# Nanobody variants against a Luteococcus nuclear transport factor 2 family protein

Target sequence, possibly one domain of the protein: MTGLEQEGAGEQQELVELNRRIGEAESAADRDFFEALLCEQFVMQRPTGRLDDRAALLDGLATGAVRRTEQVKVQTFGERRAVVTCLVTKWQETEGGATGPGADAACFHNLRVFIRDGHAAPWRLLAWLNEPHPTR

Starting nanobody, numbered sequentially along the chain: QVQLQESGGGLVQAGGSLRLSCVASGRSVDLDFMVWFRQAPGKERKFVAAILDTFTFYAESVKGRFTISRDNAKNTVHLQMNSLKPEDTAVYYCHSHDDVTRSAYWGKGTQVTVSS

Predicted complex (target, then binder):
């Protein structure tokens, strides 16, 4: 077994875990996580259409919402590029211990583009495009 | 240094088609990531379509009507816009980044006007 096949599977799982962690970090307003993750040239489109840069995302982090990340799909292009799509459901936790999204939950289709300097370097988030998605 | 130039905009009747082009020059064109945004009058700039290598991604409002493609031999990205609606009226911008300078770049935009 060559290291390339194991590296490819490990990269896919690494990116799956990273993208689930992004939702958790947003909900925790984890500034240190995003400072390490975001490229300097980072661009994000919010569901409203507003374009945020790195500073705007960092300054806008807030707690209060719960997020669930699903349908994480990873494609890699060579060693230094990846795209991830996922579905994120966002809601406020309700009194009484309900753990799932309620009728007012918002759902978003996400595209995230990652780069890194080489195989041993951490993935960094270059672009994040966010689109409202009908809830079920 | 990346330079982006859009073309192909114009006035078209509802139901018609237009093909936009974005020509990229400079070192970062080797990175293959290109995005189309649009800005309607009085509104914020909004995502339309993106391409990285063979991967494509579309805003829901254009899915099935617009197709993004890349011609690597000419460092050009296209946006084929079919079944155009008046709500597609906007200035269309292409966007990319330069990995060397760690900078983001925008074209100057091309106007698309769809008459009813």
């Amino acid at each position: 077994m060559t290291g390339l096949e194991q590296e490819g599977a490990g990269e896919q799982q690494e990116l799956v875990e990273l993208n689930r962690r992004i939702g958790e970090a947003e909900s925790a307003a984890d500034r240190d996580f995003f400072e390490a993750l975001l490229c300097e040239q980072f661009v994000m489109q919010r569901p409203t259409g507003r374009l945020d840069d790195r500073a705007a995302l960092l300054d806008g982090l807030a707690t209060g919402a719960v997020r669930r990340t699903e349908q994480v799909k990873v494609q890699t292009f060579g060693e230094r590029r990846a795209v991830v799509t996922c579905l994120v459901t966002k809601w406020q936790e309700t009194e009484g211990g309900a753990t799932g999204p309620g009728a007012d939950a918002a759902c978003f289709h996400n595209l995230r583009v990652f780069i890194r300097d080489g195989h041993a370097a951490p993935w960094r988030l270059l672009a994040w495009l966010n689109e409202p998605h009908p809830t079920r | 240094q990346v330079q982006l130039q859009e073309s192909g905009g114009g006035l078209v009747q509802a139901g018609g088609s237009l093909r936009l082009s974005c020509v990229a020059s400079g070192r970062s064109v080797d990175l293959d990531f290109m995005v189309w945004f649009r800005q309607a009058p009085g509104k914020e700039r909004k995502f339309v379509a993106a391409i990285l290598d063979t991967f494509t991604f579309y805003a829901e409002s254009v899915k099935g009507r617009f197709t993004i493609s890349r011609d690597n031999a000419k460092n050009t990205v296209h946006l084929q816009m079919n079944s155009l609606k008046p709500e597609d009226t906007a200035v269309y911008y292409c966007h990319s980044h330069d990995d060397v300078t760690r900078s983001a770049y925008w074209g100057k935009g091309t106007q698309v006007t769809v008459s009813s």

All structures and effects on binding here were computed predictions, not measurements.

## 1. Position 52

Substituting L to W at position 52, in CDR2, was computed to be unfavorable. Leucine had rested against target F77 and V83, whereas tryptophan left F77 and spread across R81, A82, V83, V113 and I115. The ring may have been too bulky for this site, and the starting design remained the baseline.

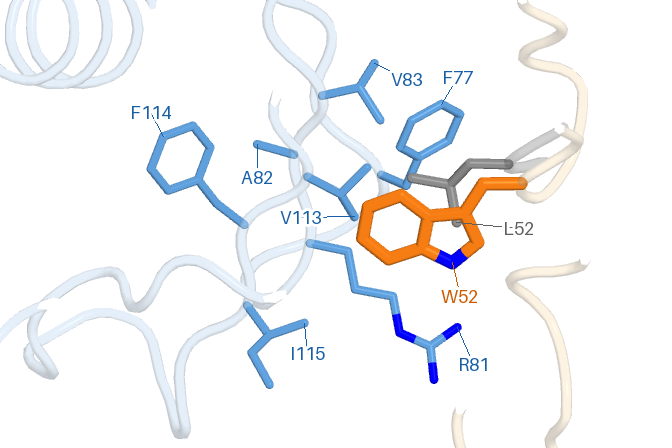
L to W at position 52 near target F77, V83 and V113, with the old side chain gray, the new one orange and target residues blue. Dashes in these pictures mark polar contacts in a single prediction; the text follows the consensus of the predictions, so the two can differ.

## 2. Positions 57 and 102

Together, F to Y at position 57 (CDR2) and R to K at position 102 (CDR3) were predicted to stabilize the complex. Tyrosine stayed against target H109 and L111, gave up T85 and added a hydrogen bond to H109. Arginine had only grazed target E40 and Q41, while lysine formed a salt bridge with D117. Either polar contact could have contributed, and both substitutions entered the baseline.

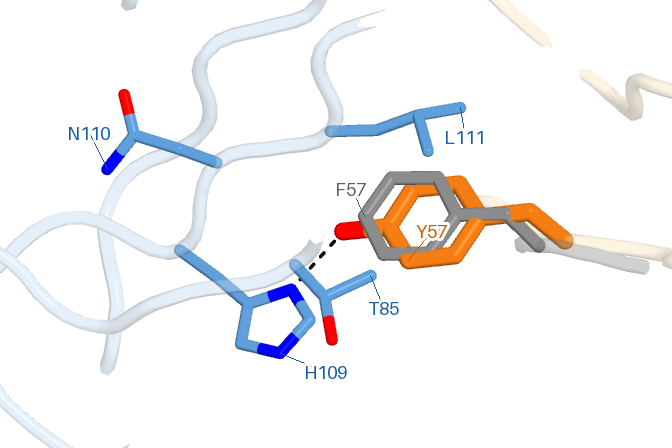
F to Y at position 57 beside target T85, H109 and L111.

## 3. Positions 52, 103 and 104

A variant with L to Q at position 52, S to T at position 103 and A to K at position 104 was expected to hurt binding severely. No reliable pose emerged, and it was dropped. L52 had touched target F77, R81 and V83, while the two CDR3 residues had only brushed Q41. A polar amide on that largely hydrophobic patch was a plausible but unisolated cause.

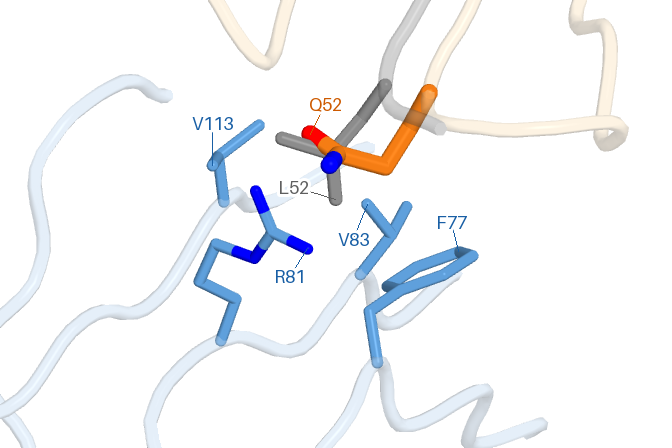
L to Q at position 52 with target F77, R81 and V83.

## 4. Positions 30, 31 and 101

Combining D to S at position 30, L to E at position 31 and T to S at position 101 was computed to be favorable, and became the baseline. In CDR1, L31 had lacked a steady contact, but glutamate made a backbone hydrogen bond and a salt bridge with target R81, whose bridge to binder D32 disappeared. Neither serine engaged the target steadily. Binder F33 also gained target L111, and binder H97 gained V43, so the benefit may have been distributed.

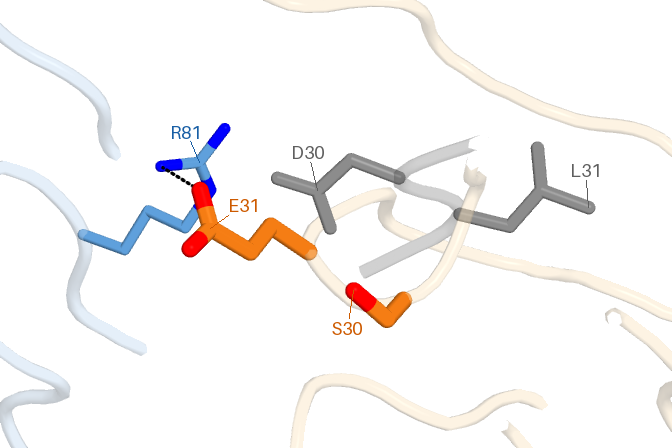
L to E at position 31 and D to S at position 30 near target R81, with the old binder laid onto the new pose.

## 5. Positions 31, 95 and 97

E to Q at position 31, H to L at position 95 and H to Y at position 97 were jointly predicted to destabilize the complex. Glutamine kept the backbone hydrogen bond to target R81 but could not form the salt bridge. In CDR3, L95 lost a faint contact with target V43, and Y97 traded V43 for Q41 while keeping L126. Any of these losses could have mattered, and the baseline stood.

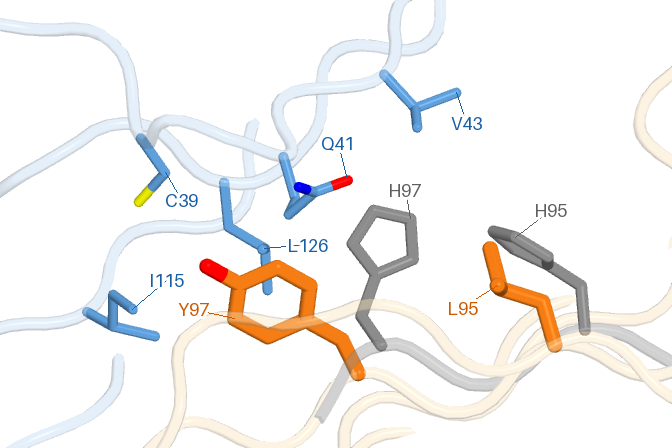
H to Y at position 97 and H to L at position 95 near target Q41, V43 and L126.

## 6. Position 50

On its own, A to Y at position 50 was computed to be strongly unfavorable and was discarded. This CDR2 alanine had just reached target L129. Tyrosine pressed against L111 and L129, but binder F33 lost target L111 and binder Y57 lost T85. The new ring probably crowded its aromatic neighbors.

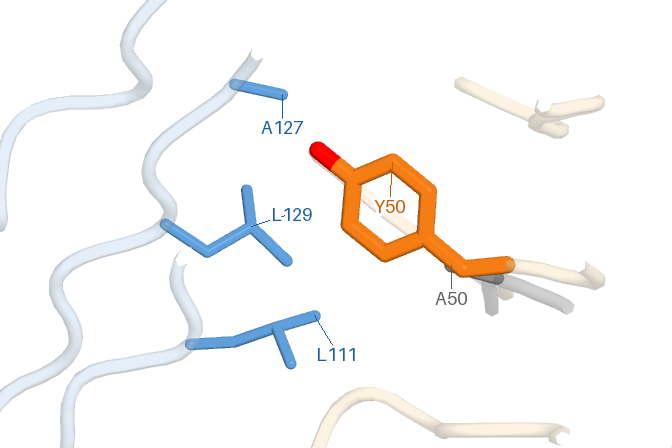
A to Y at position 50 beside target L111, A127 and L129.

## 7. Positions 55 and 98

Pairing F to Y at position 55 with D to L at position 98 was expected to hurt greatly, so neither was kept. In CDR2, tyrosine retained phenylalanine's contacts with target F77, V83 and L111. Position 98 moved from skimming target Q41 to skimming R81 and I115, and binder D99 lost its salt bridge to R80. A hydroxyl may have suited the hydrophobic patch poorly, but the contacts did not explain so large a penalty.

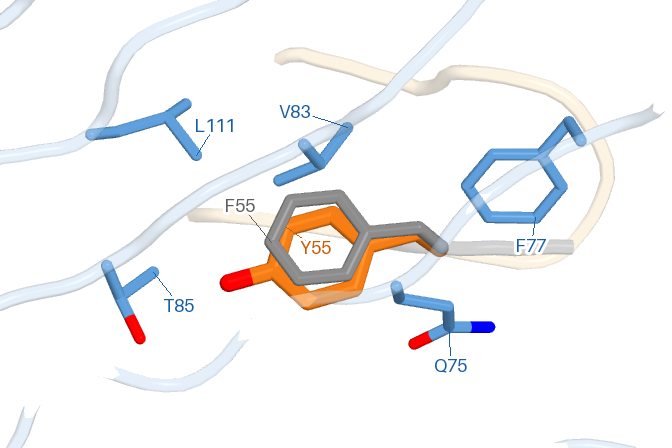
F to Y at position 55 among target F77, V83 and L111.

## 8. Position 54

T to S at position 54 was predicted to leave stability about the same. Threonine had grazed target F77, and serine grazed Q75 and F77, suggesting that the methyl group contributed little at this edge of CDR2. The baseline kept threonine.

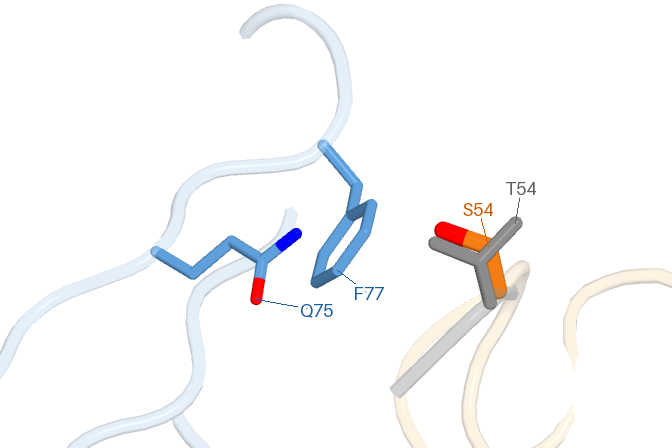
T to S at position 54 near target Q75 and F77.

## 9. Positions 52, 53 and 57

The combination of L to K at position 52, D to E at position 53 and Y to F at position 57 was computed to be highly unfavorable and was set aside. Its pose was too uncertain to interpret. L52 had contacted target R81 and V83, D53 had met F77, and Y57 had hydrogen-bonded to H109. Since F57 had been compatible with the starting interface, lysine near a hydrophobic patch and a positive arginine seemed a likelier cause.

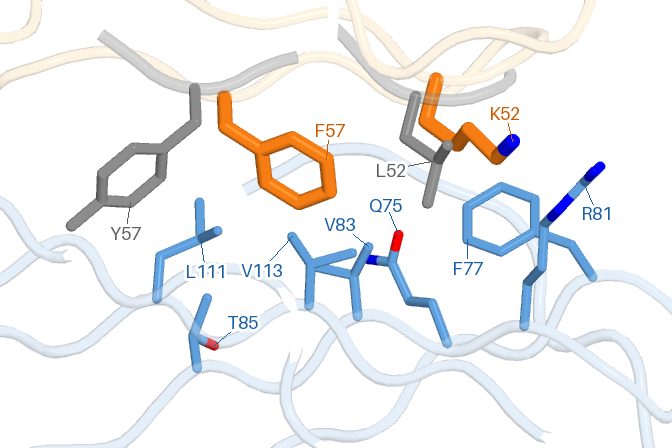
Y to F at position 57 and L to K at position 52 with target F77, R81, V83 and L111.

## 10. Positions 31 and 52

E to W at position 31 with L to M at position 52 was expected to hurt binding. Tryptophan lost both polar links to target R81 and found no steady partner, although binder D32 recovered its salt bridge there. Methionine kept target R81 and V83 and added F77 and V113, while binder F33 lost L111. The wider hydrophobic contact apparently did not compensate, and the baseline stayed.

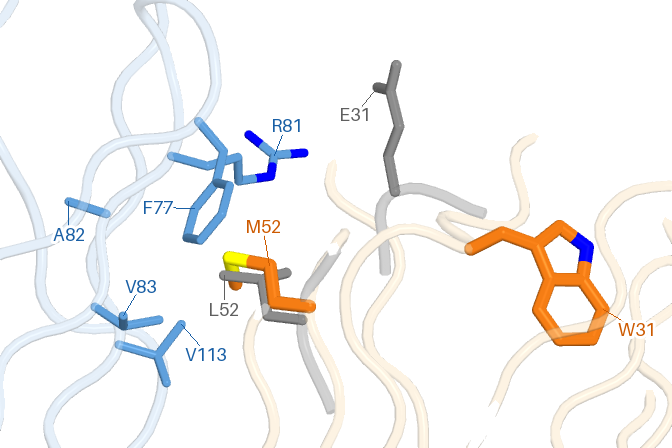
L to M at position 52 and E to W at position 31 near target F77, R81 and V83.

## 11. Positions 54 and 97

Introducing T to V at position 54 and H to L at position 97 was computed to be roughly neutral. Valine, like threonine, only brushed target F77. Leucine kept histidine's contacts with target V43 and L126 and added Q41, possibly offsetting contacts lost by binder F33, Y57 and E60. Neither substitution was adopted.

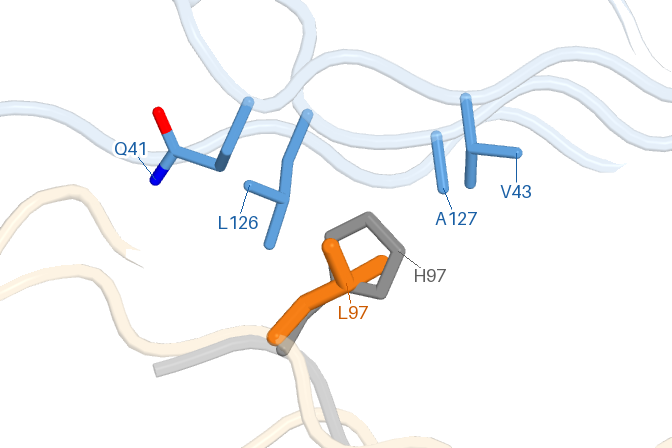
H to L at position 97 beside target Q41, V43 and L126.

## 12. Positions 31, 33 and 53

With E to Q at position 31, F to L at position 33 and D to T at position 53, the variant was predicted to destabilize the complex. Q31 kept the backbone bond to target R81 without the salt bridge, and T53 still met F77. In CDR1, L33 held target V113 but lost L111 and A127, while binder Y57 lost H109. Leucine may have underfilled the phenylalanine site, and the baseline was retained.

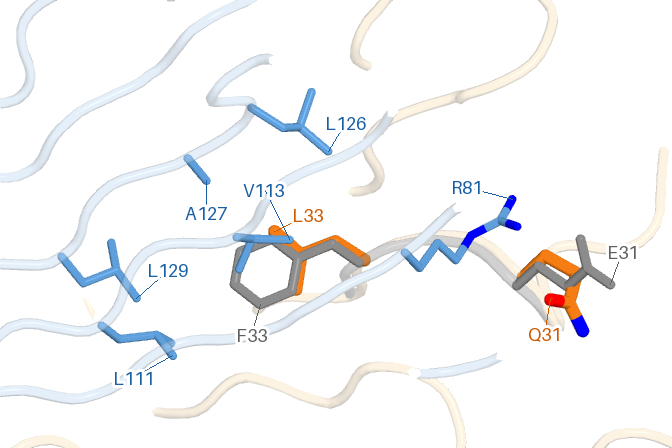
F to L at position 33 and E to Q at position 31 near target R81, L111, V113 and A127.

## 13. Position 53

D to N at position 53 was expected neither to help nor to hurt. Both side chains lay against target F77, though binder Y57 lost packing with H109. The negative charge appeared dispensable, but the baseline kept aspartate.

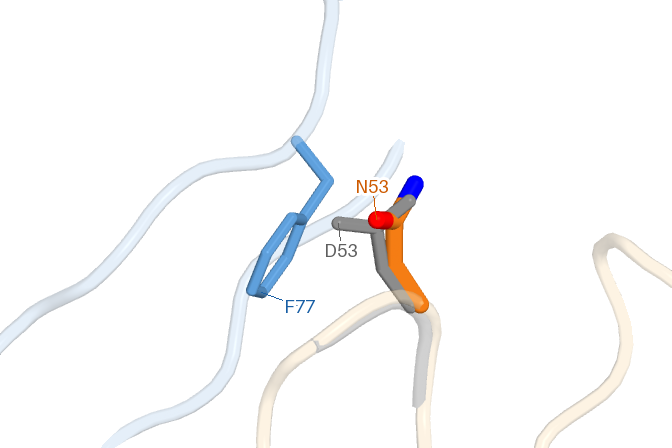
D to N at position 53 beside target F77.

## 14. Positions 33 and 53

F to Y at position 33 alongside D to N at position 53 was computed to make little difference. Y33 kept target V113 and A127 but lost L111, and N53 remained against F77. Binder Y57 gained target L129, while framework K46 and E60 lost contacts. The site seemed to tolerate either aromatic ring, and the baseline was unchanged.

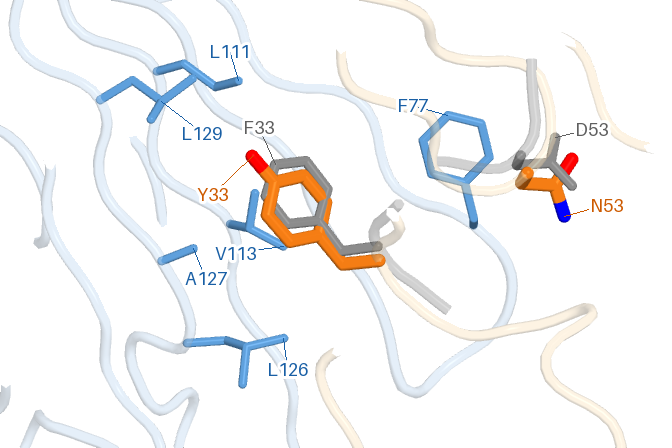
F to Y at position 33 and D to N at position 53 near target F77, L111, V113 and A127.

## 15. Position 99

Substituting D to T at position 99, in CDR3, was predicted to stabilize the complex. Aspartate had formed salt bridges with target R80 and R81 and touched I115. Threonine gave up the bridges and nestled against R81 and I115, while binder K102 gained target C39, I115 and L126. Closer loop packing, with less charge to strip of water, may have outweighed the lost ion pairs. This variant became the baseline.

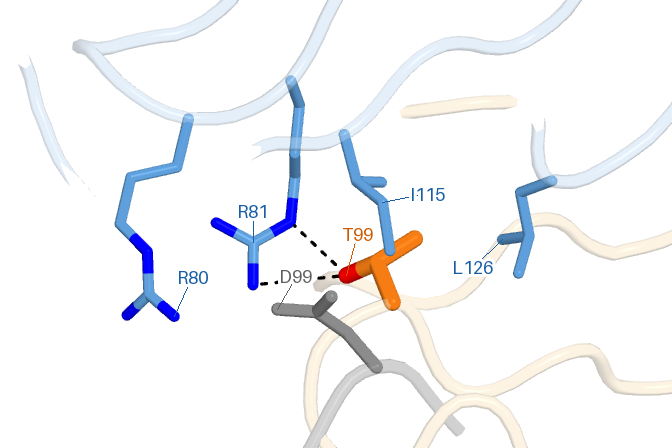
D to T at position 99 near target R80, R81 and I115.

## 16. Position 31

For E to N at position 31, the computed effect was negligible. In this baseline, glutamate lay against target R81 and made a backbone hydrogen bond, but no salt bridge. Asparagine kept both contacts and added a hydrogen bond, suggesting that charge was not essential here. E31 stayed.

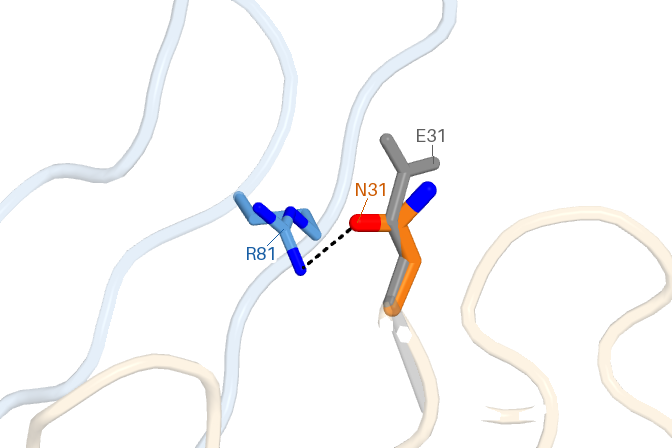
E to N at position 31 beside target R81.

## 17. Positions 33 and 101

F to S at position 33 with S to T at position 101 was expected to hurt markedly and was rejected. Phenylalanine had covered target L111, V113, A127 and L129, whereas serine made no steady contact. Binder Y57 also lost target H109, and binder F47 lost E131. Position 101 grazed target Q41 either way, making the missing ring the likelier cause.

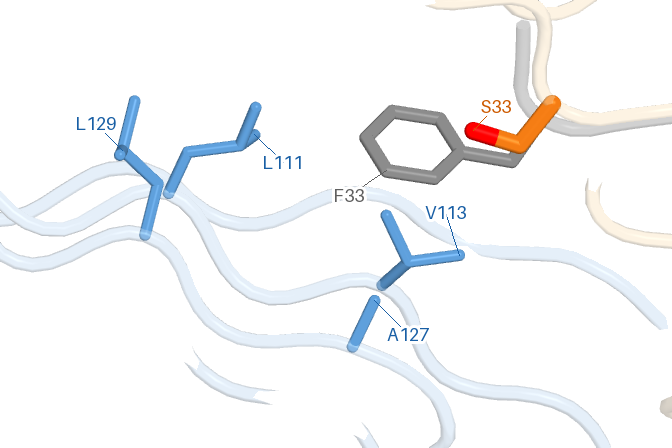
F to S at position 33 facing target L111, V113, A127 and L129.

## 18. Positions 31, 52 and 55

E to W at position 31, L to W at position 52 and F to H at position 55 were together predicted to destabilize the complex severely. W31 touched target R81 without the backbone hydrogen bond, and W52 extended beyond F77 and V83 to R81, A82 and V113. H55 kept target F77 and gained Q75 but abandoned V83, T85 and L111, while binder Y57 lost its hydrogen bond to H109. Crowding and reduced hydrophobic coverage may both have contributed, and the baseline held.

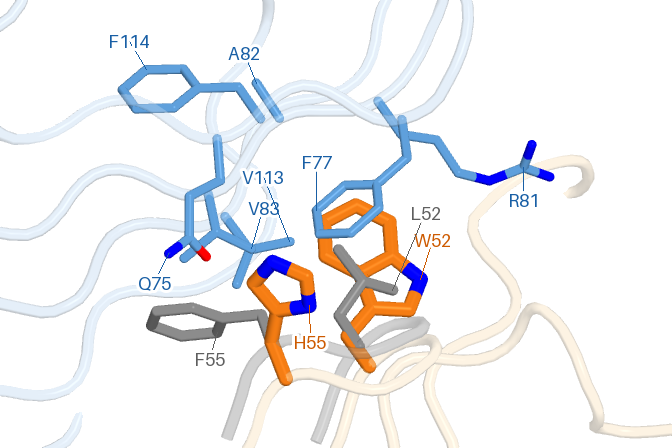
L to W at position 52 and F to H at position 55 near target Q75, F77, V83 and V113.

## Final design and target preferences

Variant 15 was best overall, carrying S30, E31, Y57, T99, S101 and K102. It had a confidently modelled interface and was computed to be far more favorable than the start.

Final sequence: QVQLQESGGGLVQAGGSLRLSCVASGRSVSEDFMVWFRQAPGKERKFVAAILDTFTYYAESVKGRFTISRDNAKNTVHLQMNSLKPEDTAVYYCHSHDTVSKSAYWGKGTQVTVSS

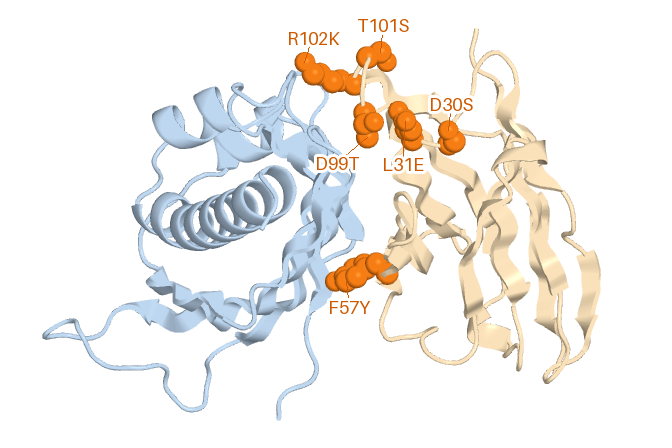
The final complex, with the target pale blue, the binder pale orange and side chains differing from the start as orange spheres.

The predictions favored hydrophobic coverage of the target's strands: an aromatic binder residue 33 over L111, V113, A127 and L129, leucine 52 against F77 and V83, and phenylalanine 55 across F77, V83, T85 and L111. Binder Y57 added a hydrogen bond to target H109, though its benefit was never isolated. The unvaried framework contributed F37 and W106 against target L51, and F47 against L129 and E131.

Near target R81, the predictions favored glutamate or asparagine at binder position 31 and threonine over aspartate at 99. Histidine or leucine at binder 97 covered target V43 and L126, with binder K102 nearby against I115 and L126. Binder positions 53 and 54 tolerated conservative changes.

The clearest substitutions to avoid were tyrosine at binder 50 and tryptophan at 52, where extra contacts came with worse predicted binding. Polar or charged residues at 52, smaller residues at 33 and replacements for F55 also looked unfavorable, although each was tried only in combination.